The target is an OmpA family protein from Xanthomonadaceae.

Target sequence: MQAGADSKATLYFEVGSAALPADFETALSGVYHRMQRDPALKARVSGFHDRSGDPAANAELAKQRASVVHDWLIAQGIAAERVSMDKPAETTGDGNANDARRVEVLVE

Starting nanobody (VHH), numbered sequentially along the chain: EVQLVESGGGLVQPGRSLTLSCAASGFTVSDKPMGWYRQAPGKQRELVAAIIREHLIYADSVKGRFTISRDNAKNSIYLQMNSLRPEDTALYYCAAIFKDITKTYWGQGTQVTVSS

The structures and binding effects described here may be plausible, but all are computed and none is measured.

The starting nanobody is the template until a better design replaces it. The first mutation is isoleucine 57 to valine, in CDR2, where the isoleucine rests against target Trp72. The design is predicted to bind about as well, and the template is unchanged. Valine still reaches Trp72, so the missing methyl group seems dispensable here.

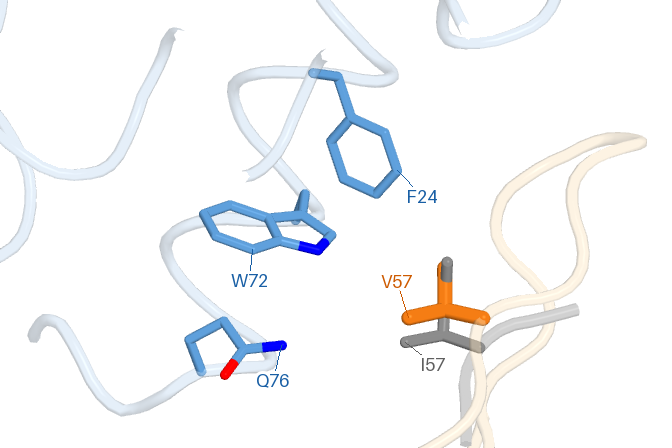
Isoleucine 57 to valine, with the old side chain in gray, the new one in orange, and target Phe24, Trp72 and Gln76 in blue. Each close-up shows one of several predicted models, with close polar atoms joined by dashes; some don't hold up in repeat predictions, and the text doesn't count them.

In CDR3, Lys99 lies against target His70 and forms a salt bridge with Asp71. Mutating lysine 99 to alanine leaves predicted binding about the same, so the lysine stays. Alanine only grazes His70 and cannot form the bridge, which suggests that this charge pair contributes little overall.

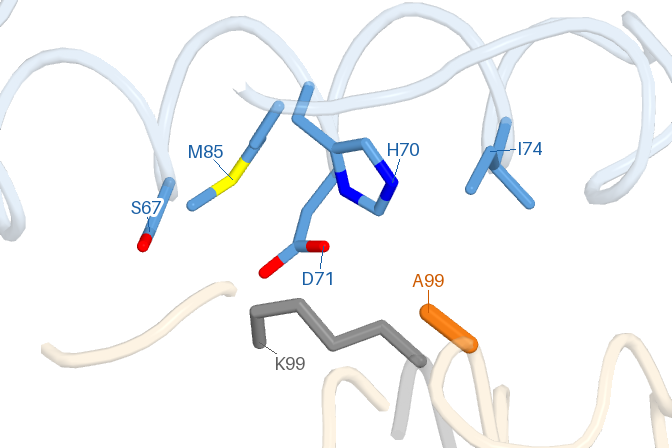
Lysine 99 to alanine, near target His70, Asp71 and Ile74.

The next design combines arginine 53 to proline with lysine 99 to serine. Arg53, in CDR2, touches target Gln64 and Val68, while Lys99 meets target His70 and Asp71. The pair is predicted to bind worse and is dropped. No reliable bound arrangement emerges. Proline may restrict the loop's backbone unfavorably, but the two effects cannot be separated.

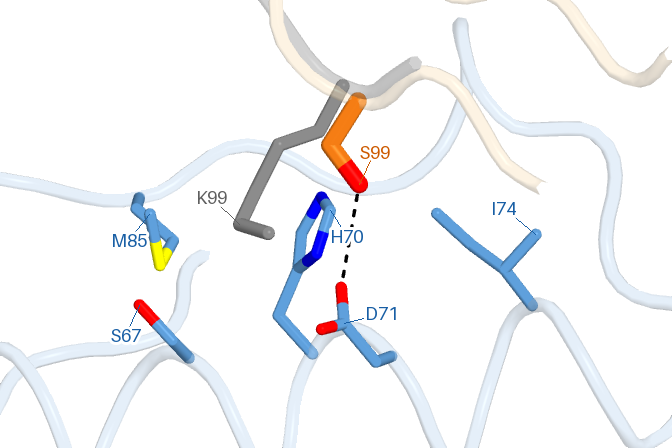
Lysine 99 to serine, near target Ser67, His70 and Asp71.

Isoleucine 52 to histidine and arginine 53 to leucine alter neighbors in CDR2. Ile52 sits against Val68, Asp71 and Trp72 on a target helix, and Arg53 reaches Gln64 and Val68 on the same helix. This design is predicted to bind far worse and is not kept. Its placement on the target is uncertain. A polar ring may suit the Val68 and Trp72 surface poorly, though the leucine could also contribute.

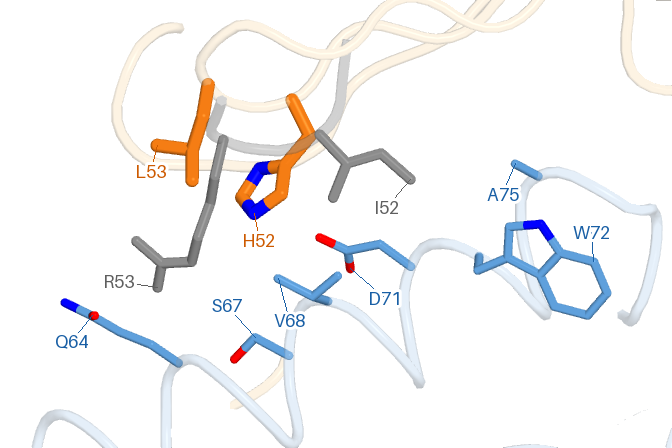
Isoleucine 52 to histidine and arginine 53 to leucine, with target Gln64, Val68, Asp71 and Trp72.

Arginine 53 to alanine removes the long, charged side chain that lies along target Gln64 and Val68. The design is predicted to bind better and becomes the template. Ala53 makes only glancing contact with Val68, so added contact does not explain the gain. Perhaps confining a flexible arginine here costs more than its packing returns.

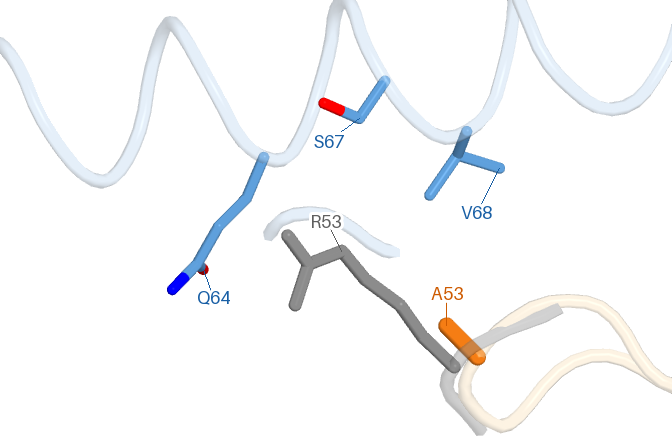
Arginine 53 to alanine, beside target Gln64, Ser67 and Val68.

In this template, His55 of CDR2 touches Ala19 and Leu20 in a target loop, as well as target Val68. With histidine 55 to aspartate, the nanobody is predicted to bind better, and the mutation joins Ala53 in the template. Asp55 stays against Ala19 and Leu20 and adds a hydrogen bond to the Leu20 backbone, while binder Ile57 gains contact with target Phe24. A short side chain that accepts a backbone hydrogen bond probably helps seat CDR2.

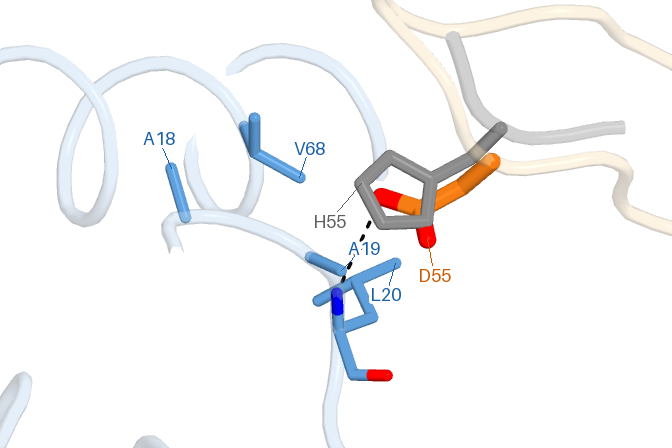
Histidine 55 to aspartate, beside target Ala19, Leu20 and Val68.

Isoleucine 97 to leucine changes a CDR3 residue that covers target Ile74 and Ala75. Predicted binding is far worse, and Ile97 stays. The variant cannot be placed on the target with confidence. Since these side chains match in size and differ in where they branch, the position appears sensitive to shape.

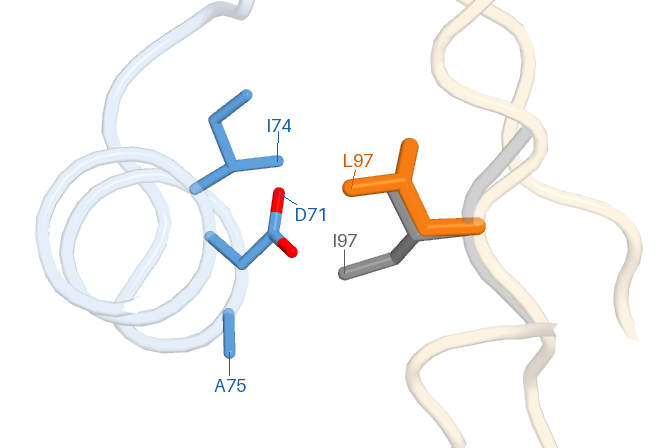
Isoleucine 97 to leucine, overlaid on the template's pose, with target Asp71, Ile74 and Ala75.

Isoleucine 52 to valine comes together with isoleucine 57 to leucine. Ile52 contacts target Val68, Asp71 and Trp72, and Ile57 contacts target Phe24 and Trp72. The design is predicted to bind far worse, so both isoleucines remain. There is no dependable model of its contacts. Reshaping both sides of the Trp72 contact may spoil the fit, but either mutation alone could be responsible.

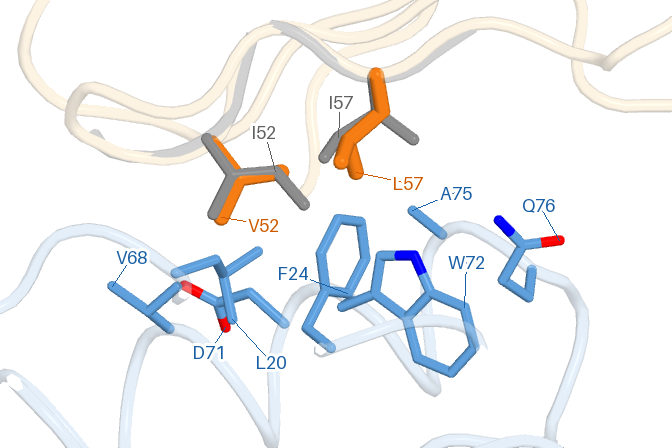
Isoleucine 52 to valine and isoleucine 57 to leucine, overlaid on the template's pose, with target Phe24, Val68 and Trp72.

Glutamate 54 to serine affects a CDR2 residue with no consistent target contact. The design is predicted to bind much like the template, which keeps Glu54. Serine just brushes target Ala19, as might be expected of a position at the rim of the interface.

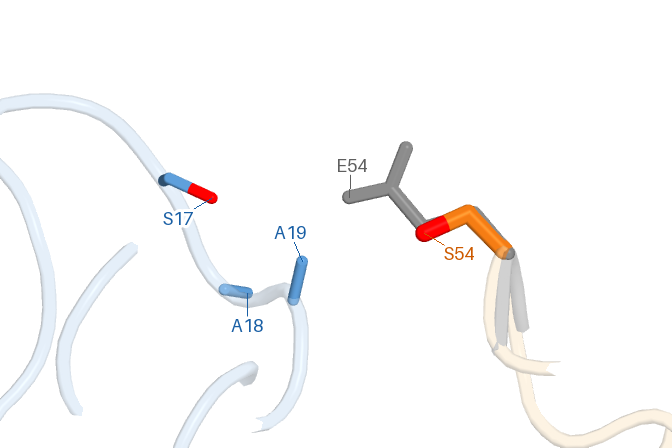
Glutamate 54 to serine, near target Ser17, Ala18 and Ala19.

Tyr58, also in CDR2, makes only light contact with target Glu25. Tyrosine 58 to aspartate gives a design that is predicted to bind worse and is set aside. Aspartate also grazes Glu25, but binder Ile57 loses its contact with target Trp72. The tyrosine may help position its neighbor, or the new negative charge may be unwelcome near Glu25.

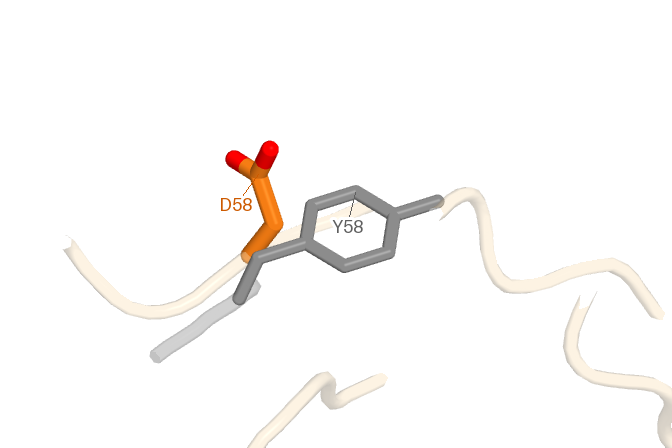
Tyrosine 58 to aspartate, with no target residue close enough to be drawn.

Isoleucine 97 to methionine puts a flexible, unbranched side chain where isoleucine meets target Ile74 and Ala75. The result is predicted to bind worse, and the template stands. Met97 retains Ile74 and reaches target Asp71 but loses Ala75. As with leucine, the likely lesson is that hydrophobic character cannot replace isoleucine's shape.

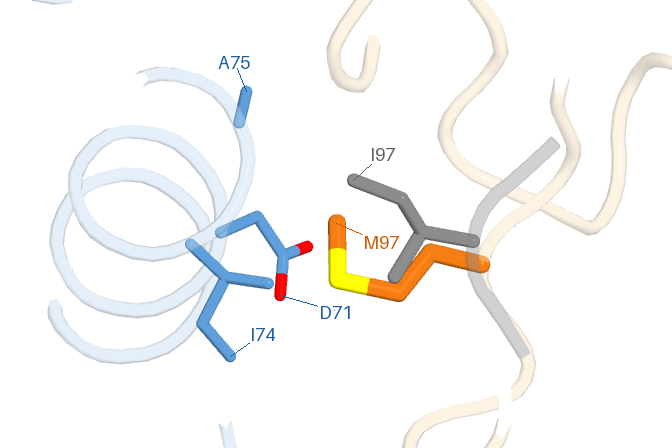
Isoleucine 97 to methionine, against target Asp71, Ile74 and Ala75.

Aspartate 55 to alanine trims the residue that touches target Ala19 and hydrogen-bonds to the Leu20 backbone. This design is predicted to bind far worse and is discarded. Its bound position is unresolved, but alanine has no side-chain acceptor, so loss of that hydrogen bond is a reasonable explanation.

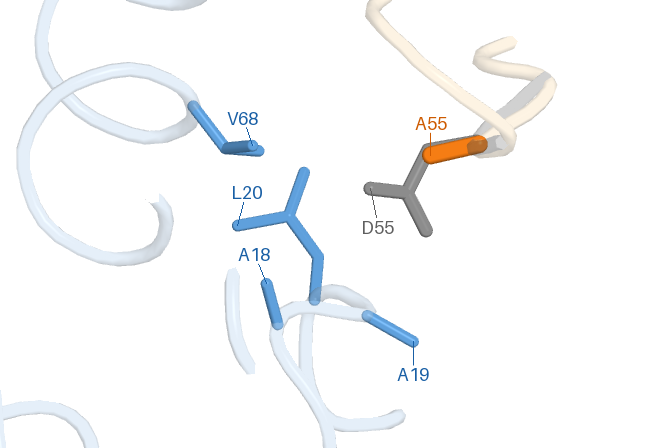
Aspartate 55 to alanine, near target Ala18, Ala19 and Leu20.

In the current template, Lys99 lies against target His70 and Asp71, with a salt bridge to Asp71 and a hydrogen bond to target Ser67. Lysine 99 to tyrosine makes predicted binding far worse, and lysine is retained. No trustworthy complex is obtained. Because alanine is tolerated in the starting nanobody, the bulky ring is a likelier cause than the lost charge.

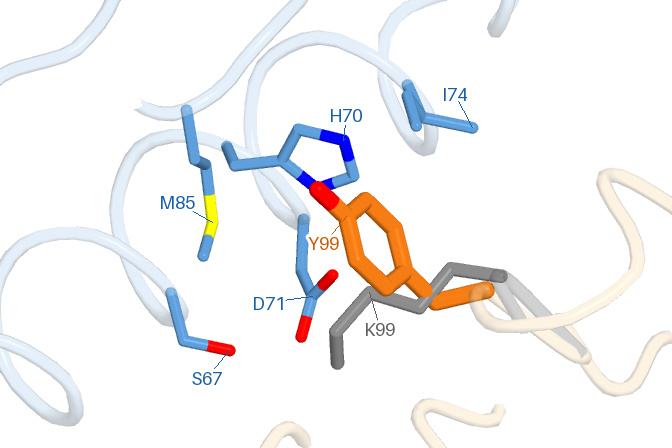
Lysine 99 to tyrosine, overlaid on the template's pose, with target Ser67, His70 and Asp71.

Isoleucine 57 to aspartate replaces the side chain lying against target Phe24 and Trp72. The nanobody is predicted to bind far worse, so the template is unchanged. The new contacts cannot be assigned reliably. Burying a carboxylate against these aromatic rings would probably strip away its water with little compensation.

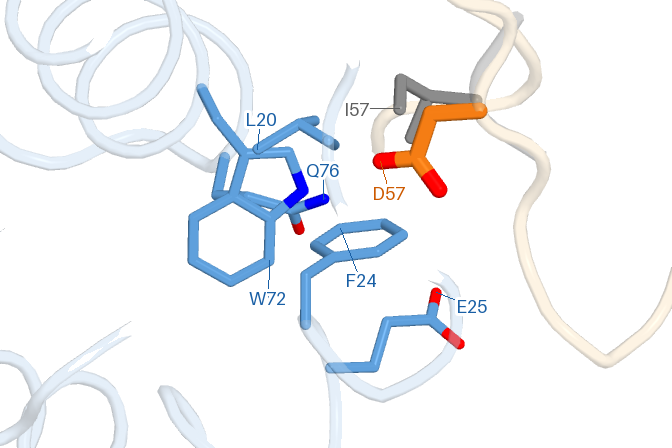
Isoleucine 57 to aspartate, near target Phe24, Glu25 and Trp72.

Aspartate 55 to leucine places a nonpolar side chain of similar shape where aspartate meets target Ala19 and bonds to the Leu20 backbone. The design is predicted to bind far worse and is not carried forward. Leu55 only skims target Leu20, Phe24 and Val68. Elsewhere, binder Leu47 loses target Ala75, binder Ile57 loses Phe24, and binder Asp60 no longer lies near the like-charged target Glu25. Without the hydrogen bond, the nanobody seems to shift, and any relief of repulsion fails to compensate.

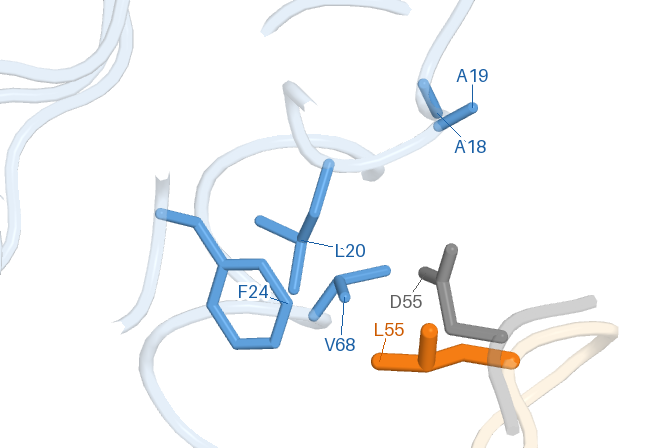
Aspartate 55 to leucine, with target Ala19, Leu20, Phe24 and Val68.

Isoleucine 52 to glutamine is a single mutation at the contact with target Val68, Asp71 and Trp72. Binding is predicted to be far worse, and Ile52 is kept. Although the model settles on no clear arrangement, a flexible polar amide is probably a poor substitute for compact hydrocarbon against valine and tryptophan.

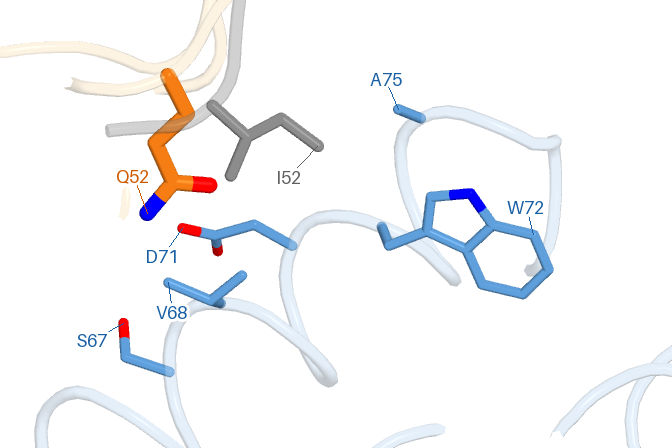
Isoleucine 52 to glutamine, overlaid on the template's pose, with target Val68, Asp71 and Trp72.

Isoleucine 57 to lysine brings a positive charge to the position touching target Phe24 and Trp72. This design is also predicted to bind far worse and is dropped. How it would sit is unclear. With both charges disfavored and valine tolerated earlier, this aromatic patch appears to need a nonpolar partner.

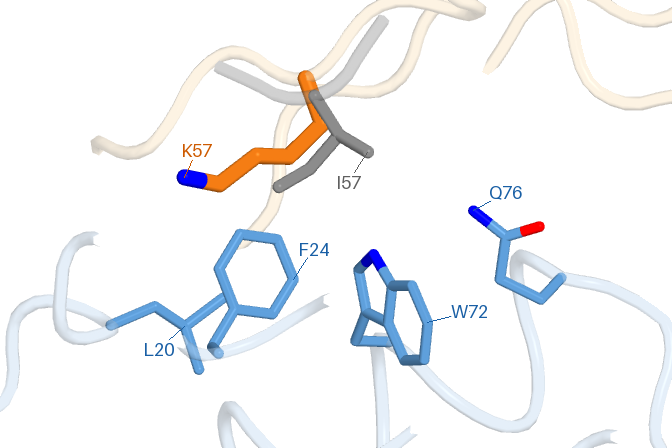
Isoleucine 57 to lysine, near target Leu20, Phe24 and Trp72.

Aspartate 55 to asparagine is paired with threonine 102 to lysine. Asp55 touches target Ala19 and Leu20 and bonds to the latter's backbone, while Thr102, in CDR3, rests on target Ala80. The design is predicted to bind better, and both mutations enter the template. Asn55 loses Ala19 but keeps the packing and hydrogen bond at Leu20, and Lys102 spans target Ala80 and Glu81. The neutral amide may be easier to bury, and lysine may suit the acidic neighborhood of Glu81, but neither mutation can be credited alone.

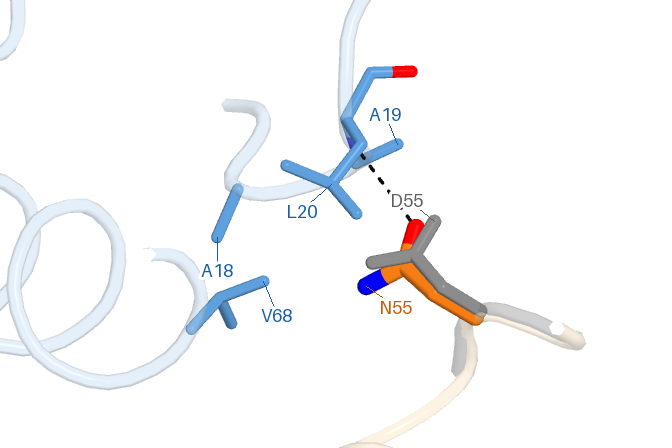
Aspartate 55 to asparagine, beside target Ala19, Leu20 and Val68.

Lysine 102 to arginine exchanges one positive side chain for another at the contact with target Ala80 and Glu81. The design is predicted to bind about equally well, so Lys102 stays. Arginine keeps Ala80 but not Glu81, suggesting that direct contact with the glutamate is not essential.

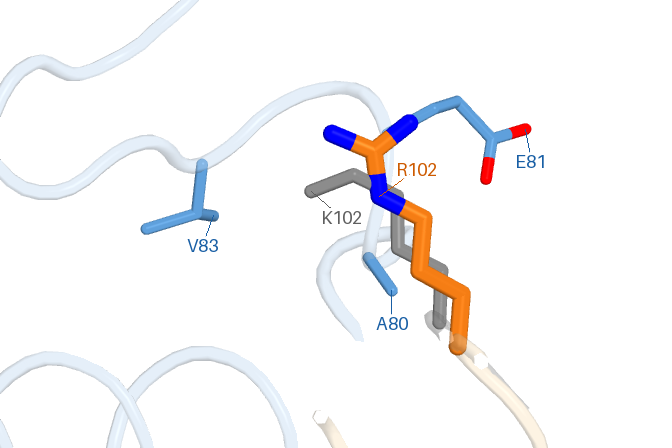
Lysine 102 to arginine, near target Ala80, Glu81 and Val83.

The best design in the series carries Ala53, Asn55 and Lys102. It is predicted to bind far better than the starting nanobody, and its interface is modelled with confidence.

Its sequence is: EVQLVESGGGLVQPGRSLTLSCAASGFTVSDKPMGWYRQAPGKQRELVAAIIAENLIYADSVKGRFTISRDNAKNSIYLQMNSLRPEDTALYYCAAIFKDIKKTYWGQGTQVTVSS

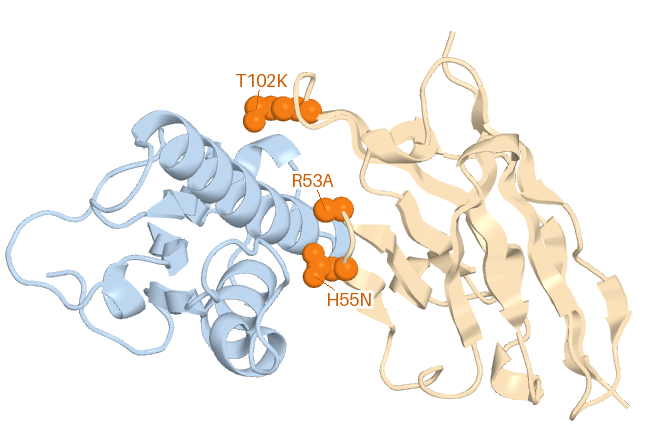
The whole final complex, with the target in pale blue, the binder in pale orange, and side chains that differ from the start as orange spheres.

Against this target, the predictions favor closely fitted hydrophobic side chains along the helix face from Val68 to Ala75. Binder Ile52 meets target Val68, Asp71 and Trp72, binder Ile57 meets target Phe24 and Trp72, and binder Ile97 meets target Ile74 and Ala75. Isoleucine is the safest choice at all three, although valine is tolerated at 57 in the starting nanobody. Binder position 55 favors a short hydrogen-bond acceptor, asparagine or aspartate, directed at the backbone of target Leu20.

Around this core, the predictions prefer alanine to arginine at binder position 53 and accept lysine or arginine at 102. Binder Lys99 pairs with target Asp71, though alanine serves about as well in the starting nanobody. The final model also has binder Pro33 against target Asp71 and, from the framework, Tyr37 hydrogen-bonded to the backbone of target Ala75, Leu47 against that same alanine, and Lys63 in a salt bridge with target Glu25. These positions are never varied, so their importance is untested.

For predicted binding, the changes to avoid in the nanobody are a polar residue at 52, a charge at 57, a nonpolar residue at 55, aspartate at 58 and a bulky tyrosine at 99. Even leucine or methionine at 97 is disfavored, so a mutation that looks conservative still has to fit the shape of the target.